# Swapping side chains on a minibinder for an IS30-like helix-turn-helix protein

The target is a transposase IS30-like helix-turn-helix domain-containing protein from Prevotella lacticifex, and the binder is an 83-residue helical miniprotein. All structures and binding effects here come from computation, not experiment.

Target sequence: MEKPMVIIQLTEEEKTDLFRMRSEGCSMREISEYIGCSVSAIKYHLHKAGLGYRYRWSPEEDSRLIEMYNEGMTCTQIGKELGRPYSNVAHRISYLRKLGRGIGFHNRK

Starting design: PSILEQARAVLEELLELYDQIAAIEDDHEEVVESVEILIDMAYDDVDEIFEERGASEEEIREGYRLVREFIAELFRRLRARQQ

In silico complex, binder last:
Amino acid sequence: MEKPMVIIQLTEEEKTDLFRMRSEGCSMREISEYIGCSVSAIKYHLHKAGLGYRYRWSPEEDSRLIEMYNEGMTCTQIGKELGRPYSNVAHRISYLRKLGRGIGFHNRK
Amino acid sequence: PSILEQARAVLEELLELYDQIAAIEDDHEEVVESVEILIDMAYDDVDEIFEERGASEEEIREGYRLVREFIAELFRRLRARQQ
Repeated sequence: MEKPMVIIQLTEEEKTDLFRMRSEGCSMREISEYIGCSVSAIKYHLHKAGLGYRYRWSPEEDSRLIEMYNEGMTCTQIGKELGRPYSNVAHRISYLRKLGRGIGFHNRK
Repeated sequence: PSILEQARAVLEELLELYDQIAAIEDDHEEVVESVEILIDMAYDDVDEIFEERGASEEEIREGYRLVREFIAELFRRLRARQQ
């Protein structure tokens, strides 16, 4: 059987190459071609290592998010301010609200 | 393809990735961890489509409904795995 393009099991050496190439600014396609695995497998390993391209919300970003949302800004507006897509913002709001981080609801009457 | 057709295709690829993980990983706790990773990937991948294609508010809402269906399907497969 040919080596499949979707390889979920990478060697430690392959993972090292993946992380190094990512830090050097290589594209997902470039890494995919070099290692010989799918872009999905690369993204999986990056997410698992906490290095997804939109992975981390800092405490400072969380605080800014909460403030902006409670002042009435939409998730789209917040996303533009923080450089994050709408869904990323909306998801973080839901998560922080569940944690009790002082987030209200817009248009609650 | 439409934005929503593209989103469906990406979510189907992630379901296939789950099947590959579940087929090779004997440790159930590792499979559960992988489900959490796949859920994060689903949102990121769908978000990327929305940003690149300029999705409308209605398309975004519908796309997240597709992600929730994907999540439900992942948990259904996870439960079936234990039987």

In helix 1 of the binder, Q20, I21 and I24 lie against target V6, I8 and Q9, with I21 also reaching target Y44. Helix 2 sets I37 and M41 against the target helix carrying Y44 and H47. Along that stretch, binder S34 hydrogen-bonds to target Y44, binder D44 to target H47, and binder D45 and E48 form salt bridges with target K43. Further over, binder Y43, D47 and Y64 meet target H91, S87 and Y86, respectively.

Swaps are always in the binder. Each variant is built on and compared with the template, the best design so far.

## 1. S34Q+E51G

This variant ranks worse than the template. In helix 2, S34 had hydrogen-bonded to target Y44, while E51 had no stable partner. The variant cannot be placed reliably on the target. Glutamine may crowd the tyrosine and glycine may loosen the helix, but their effects cannot be separated.

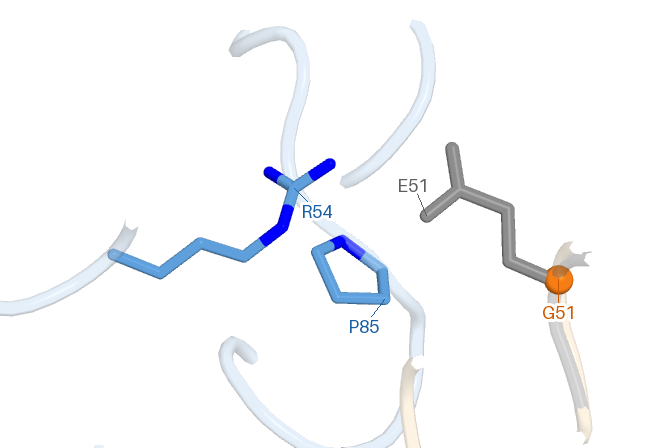
E51G near target R54 and P85, laid onto the template's pose, with the old side chain gray, the new one orange and target residues blue. Only one of the repeated predictions is pictured each time, with dashes for its possible hydrogen bonds; a bond that most other predictions lack is treated as absent in the text.

## 2. E51Y

The swap is predicted to be neutral. Tyrosine only grazes target H91, and binder D44 no longer rests against target H47. A large ring seems to gain little when so little of it meets the target.

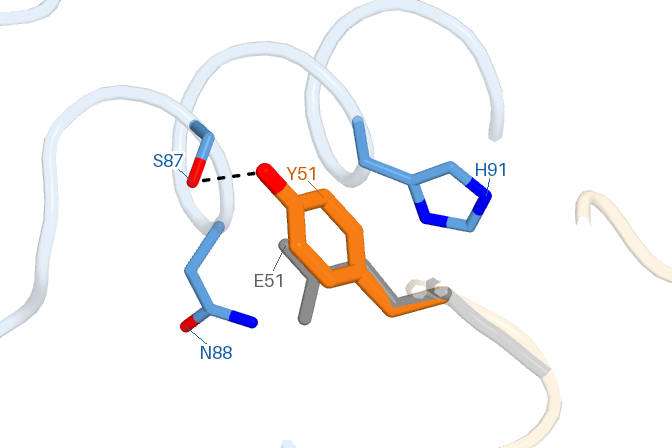
E51Y with target S87, N88 and H91.

## 3. I24Y

The variant scores level with the template. In helix 1, isoleucine had touched target Q9, and tyrosine reaches target V6 as well. However, the binder shifts and its D44 loses both hydrogen bond and contact with target H47, so gain and loss may cancel.

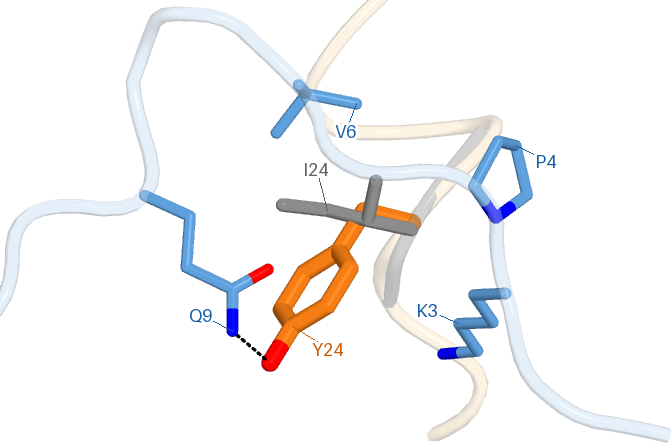
I24Y with target K3, P4, V6 and Q9.

## 4. D45E+I60R

Together these leave the ranking about unchanged. The longer acid at 45 keeps the salt bridge to target K43 and now also lies against that lysine. In helix 3, neither isoleucine nor arginine at 60 has a lasting target contact.

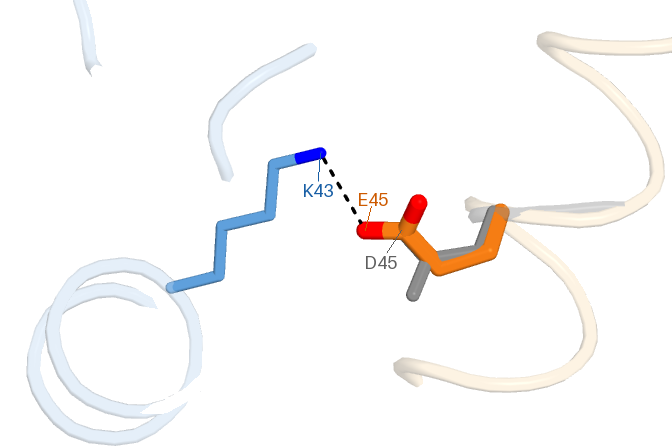
D45E with target K43.

## 5. E13D

There is no appreciable predicted effect. Shortening this helix 1 acid removes a faint contact with target S40, probably too faint to matter. Elsewhere, binder E51 gains a hydrogen bond to target Y55, while binder D44 stops leaning on target H47.

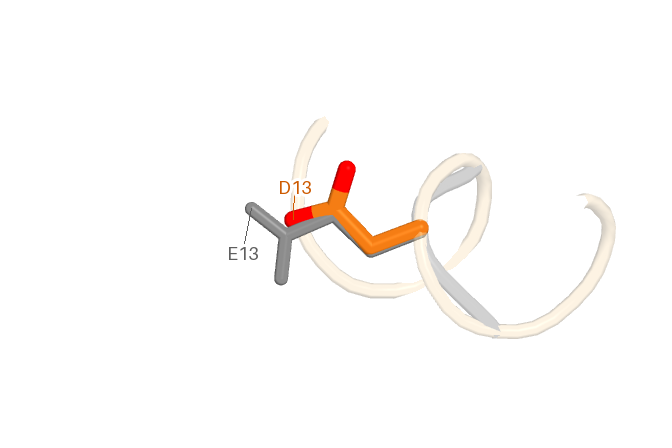
E13D, with no target residue near enough to draw.

## 6. Y43Q

This variant ranks alongside the template. The helix 2 tyrosine had rested on target H91, whereas glutamine lies against target R56 and hydrogen-bonds to it. Binder D44 again loses its close fit with target H47. The aromatic contact appears replaceable.

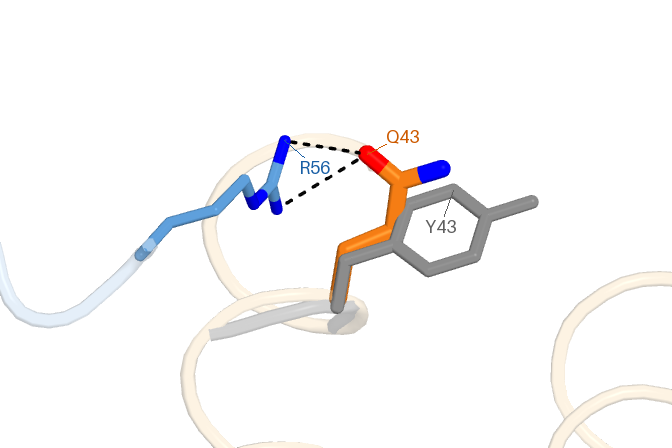
Y43Q with target R56.

## 7. Q20S+E51K

The result is a poorer predicted binder, with no dependable pose. Serine may be too short to keep Q20's contact with target V6, and lysine reverses the charge at 51, near arginines of the target. Either swap could be responsible.

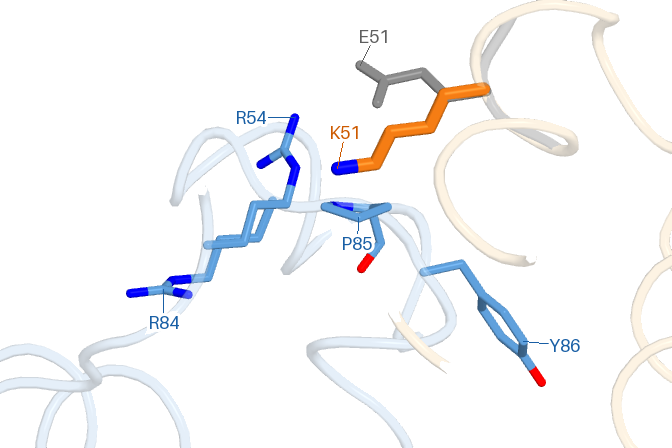
E51K near target R54, R84, P85 and Y86, laid onto the template's pose.

## 8. D44L

Leucine here is predicted to be neutral. It cannot make aspartate's hydrogen bond to target H47 and only brushes target N88. The binder repositions, bringing its E13 against target S40 and its Y64 against target H91, which may compensate.

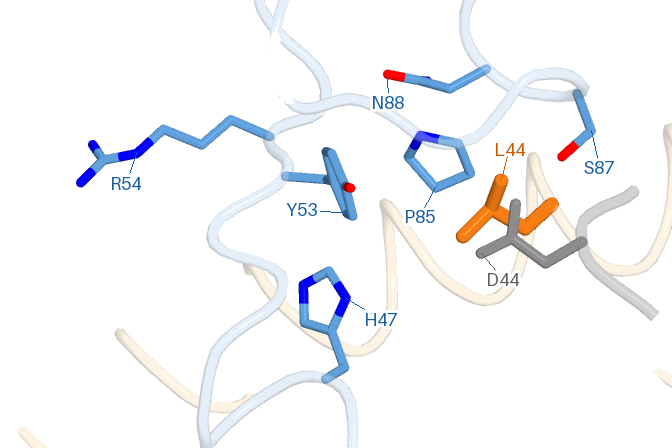
D44L with target H47, Y53, R54, P85, S87 and N88.

## 9. E48L

The variant scores about the same as the template. Leucine removes the charge that paired with target K43, and the binder's placement becomes uncertain. Without a trustworthy pose, contacts cannot explain the unchanged ranking.

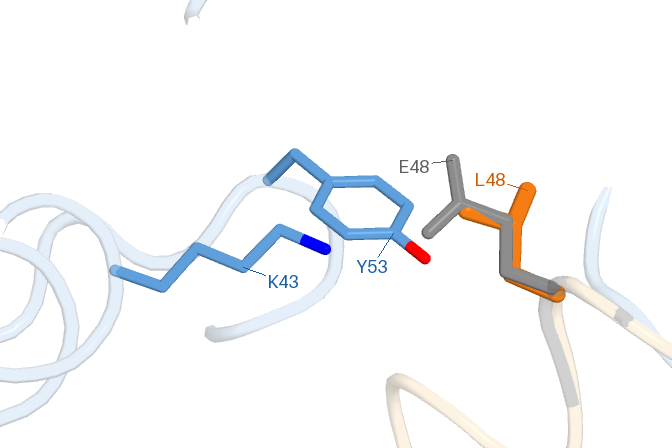
E48L near target K43 and Y53, laid onto the template's pose.

## 10. I24F

The ranking hardly moves. Phenylalanine meets target Q9 just as isoleucine did, although the binder shifts. Taken with I24Y, this suggests that position 24 accepts a ring without profiting from it.

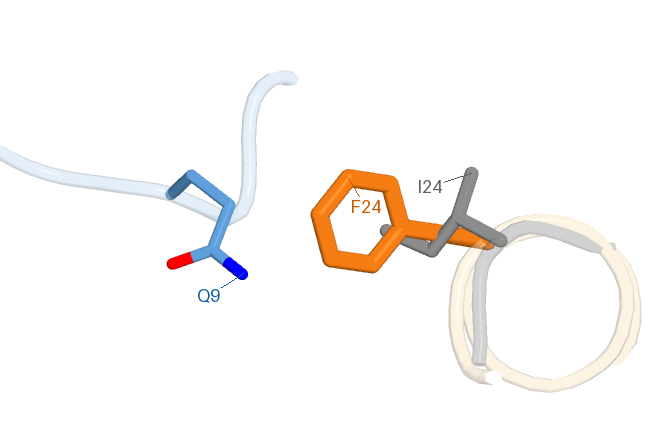
I24F with target Q9.

## 11. S34M

The predicted effect is negative. Methionine removes the hydroxyl that bonded to target Y44, and no reliable pose emerges. With the swap made alone, position 34 is clearly implicated, though the cause could be added bulk or the lost bond.

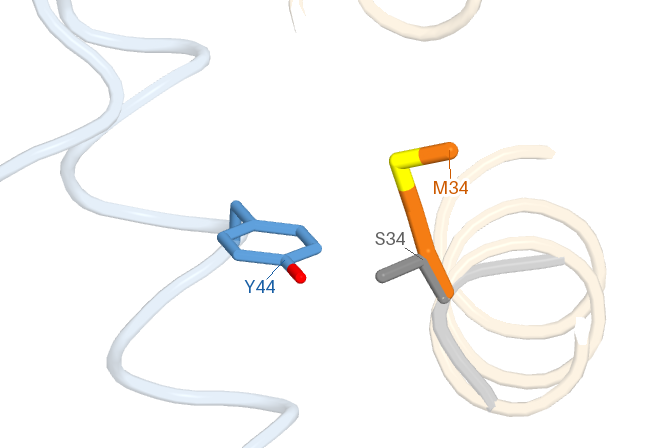
S34M near target Y44, laid onto the template's pose.

## 12. Y43K+Y64H

This pair scores above the template. The tyrosines had touched target H91 and Y86, yet neither replacement has a stable target contact, and binder D44 loses hold of target H47. These losses do not explain the improvement, and neither swap can take sole credit. Both are carried into the new template.

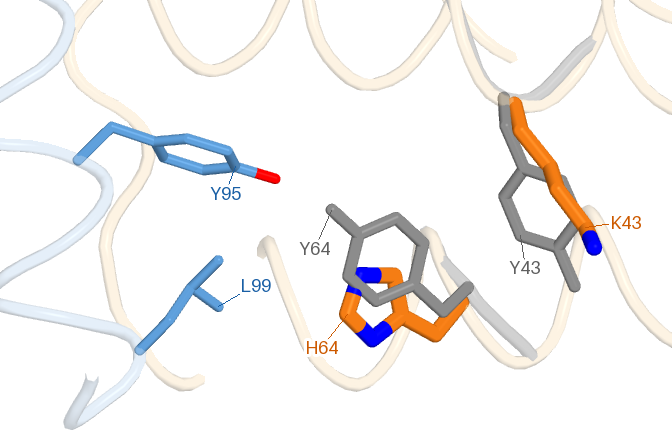
Y43K+Y64H with target Y95 and L99.

## 13. D47Q

The swap is predicted to be beneficial. In the current template, D47 of helix 2 forms a salt bridge with target R56. The longer, uncharged glutamine lies against target Y55, R56 and Y95 and hydrogen-bonds to Y95.

Meanwhile, binder D40 forms its own salt bridge with target R56, and binder D44 settles against target Y55 and bonds to the backbone of R56. The gain plausibly comes from engaging the tyrosines while the arginine still has an acidic partner. D47Q joins the template.

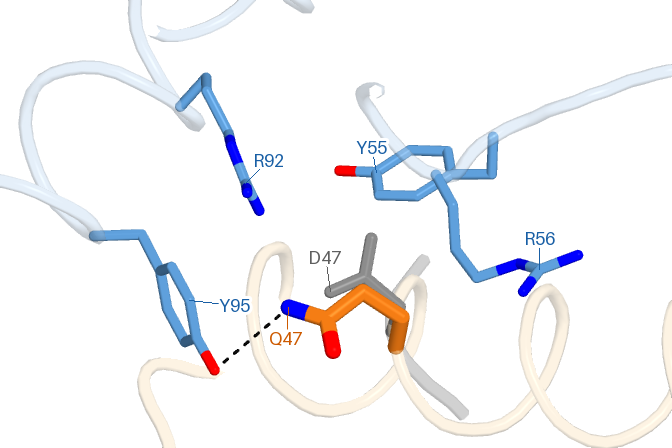
D47Q with target Y55, R56, R92 and Y95.

## 14. E57L

This variant is a far better predicted binder. Glutamate in helix 3 had only skimmed target K98. Leucine sits against it, and the backbone of binder G54, in the preceding loop, gains a hydrogen bond to the same lysine.

Lysine has a long hydrocarbon stem beneath its charged tip. Leucine probably covers that stem while the backbone satisfies the tip, which would explain why it outdoes an opposite charge. The template now includes E57L.

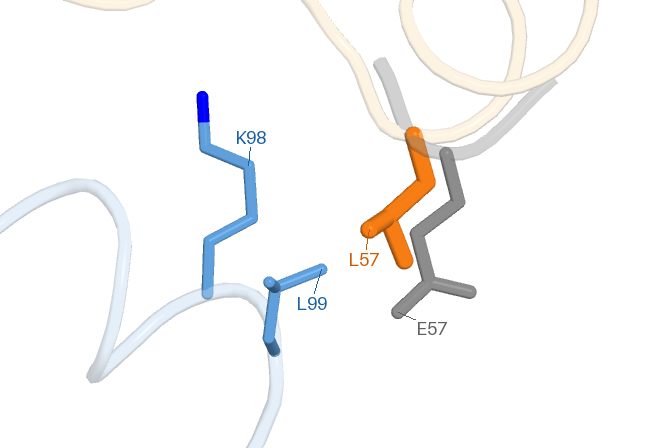
E57L with target K98 and L99.

## 15. S34A+F50L

The variant ranks better. Alanine gives up serine's hydrogen bond to target Y44 but stays against the ring. Neither residue at 50, also in helix 2, contacts the target steadily, though binder E52 now meets target Y55.

Given the glutamine and methionine variants, small size may matter more at 34 than hydrogen bonding. F50L could also contribute, so this remains an inference. Both swaps are kept.

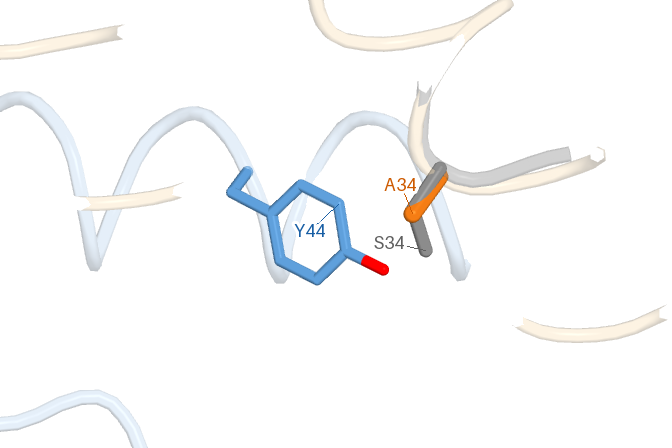
S34A with target Y44.

## 16. E48L+E51Q

These swaps are predicted to be deleterious. Leucine at 48 keeps glutamate's contact with target Y55. In this template, E51 lies against target Y55 and Y95, hydrogen-bonds to Y55 and forms a salt bridge with target R92. Glutamine retains the tyrosine contacts and adds others with target H91 and R92, but the salt bridge becomes a hydrogen bond.

Binder I24 also reaches target I8, and binder H64 bonds to target Y95, so more contacts need not mean a better design. Losing negative charge beside a basic surface may be the cost. E48L alone was neutral, but in a different template, so blame cannot be fixed on E51Q. Neither swap is kept.

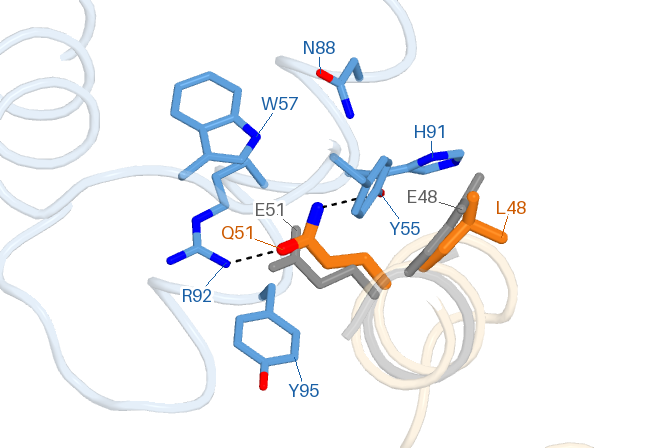
E48L+E51Q with target Y55, W57, N88, H91, R92 and Y95.

## The final design

The best design is variant 15, carrying S34A+Y43K+D47Q+F50L+E57L+Y64H. It ranks far better than the starting design, and its interface is predicted with confidence.

Final sequence: PSILEQARAVLEELLELYDQIAAIEDDHEEVVEAVEILIDMAKDDVQEILEERGASLEEIREGHRLVREFIAELFRRLRARQQ

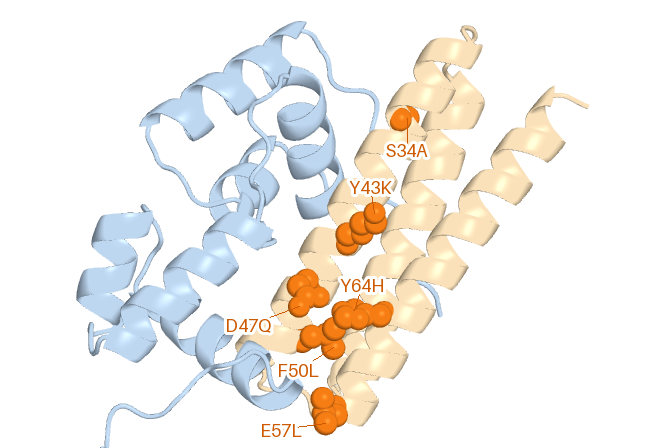
The final complex, with the target pale blue, the binder pale orange and side chains that differ from the start as orange spheres.

## What this target wants from a binder

Around target Y44, the predictions favor a nonpolar surface, supplied by binder L17, I21, I37 and M41, with a small residue at 34. Binder Q20 extends the interface by hydrogen-bonding to the backbone of target V6 and I8.

The target's basic residues are met by acids in the final model. Binder E30 and E33 pair with target K48, D40 and D44 with target R54 and R56, D45 with target K43, and E51 with target R92. Most of these pairings are not tested individually.

The clearest predicted gains come from glutamine at 47, which reaches target Y55 and Y95, and especially leucine at 57, which lies against target K98 beside backbone hydrogen bonds from binder G54 and A55. At these positions, fit appears to count for more than opposite charge.

The predictions argue against long side chains at 34 and, less firmly, against removing the acids at 48 and 51 together once they face target Y55 and R92. Aromatic rings at 24 or 51 bring no predicted benefit in the starting design, and those at 43 and 64 can be given up.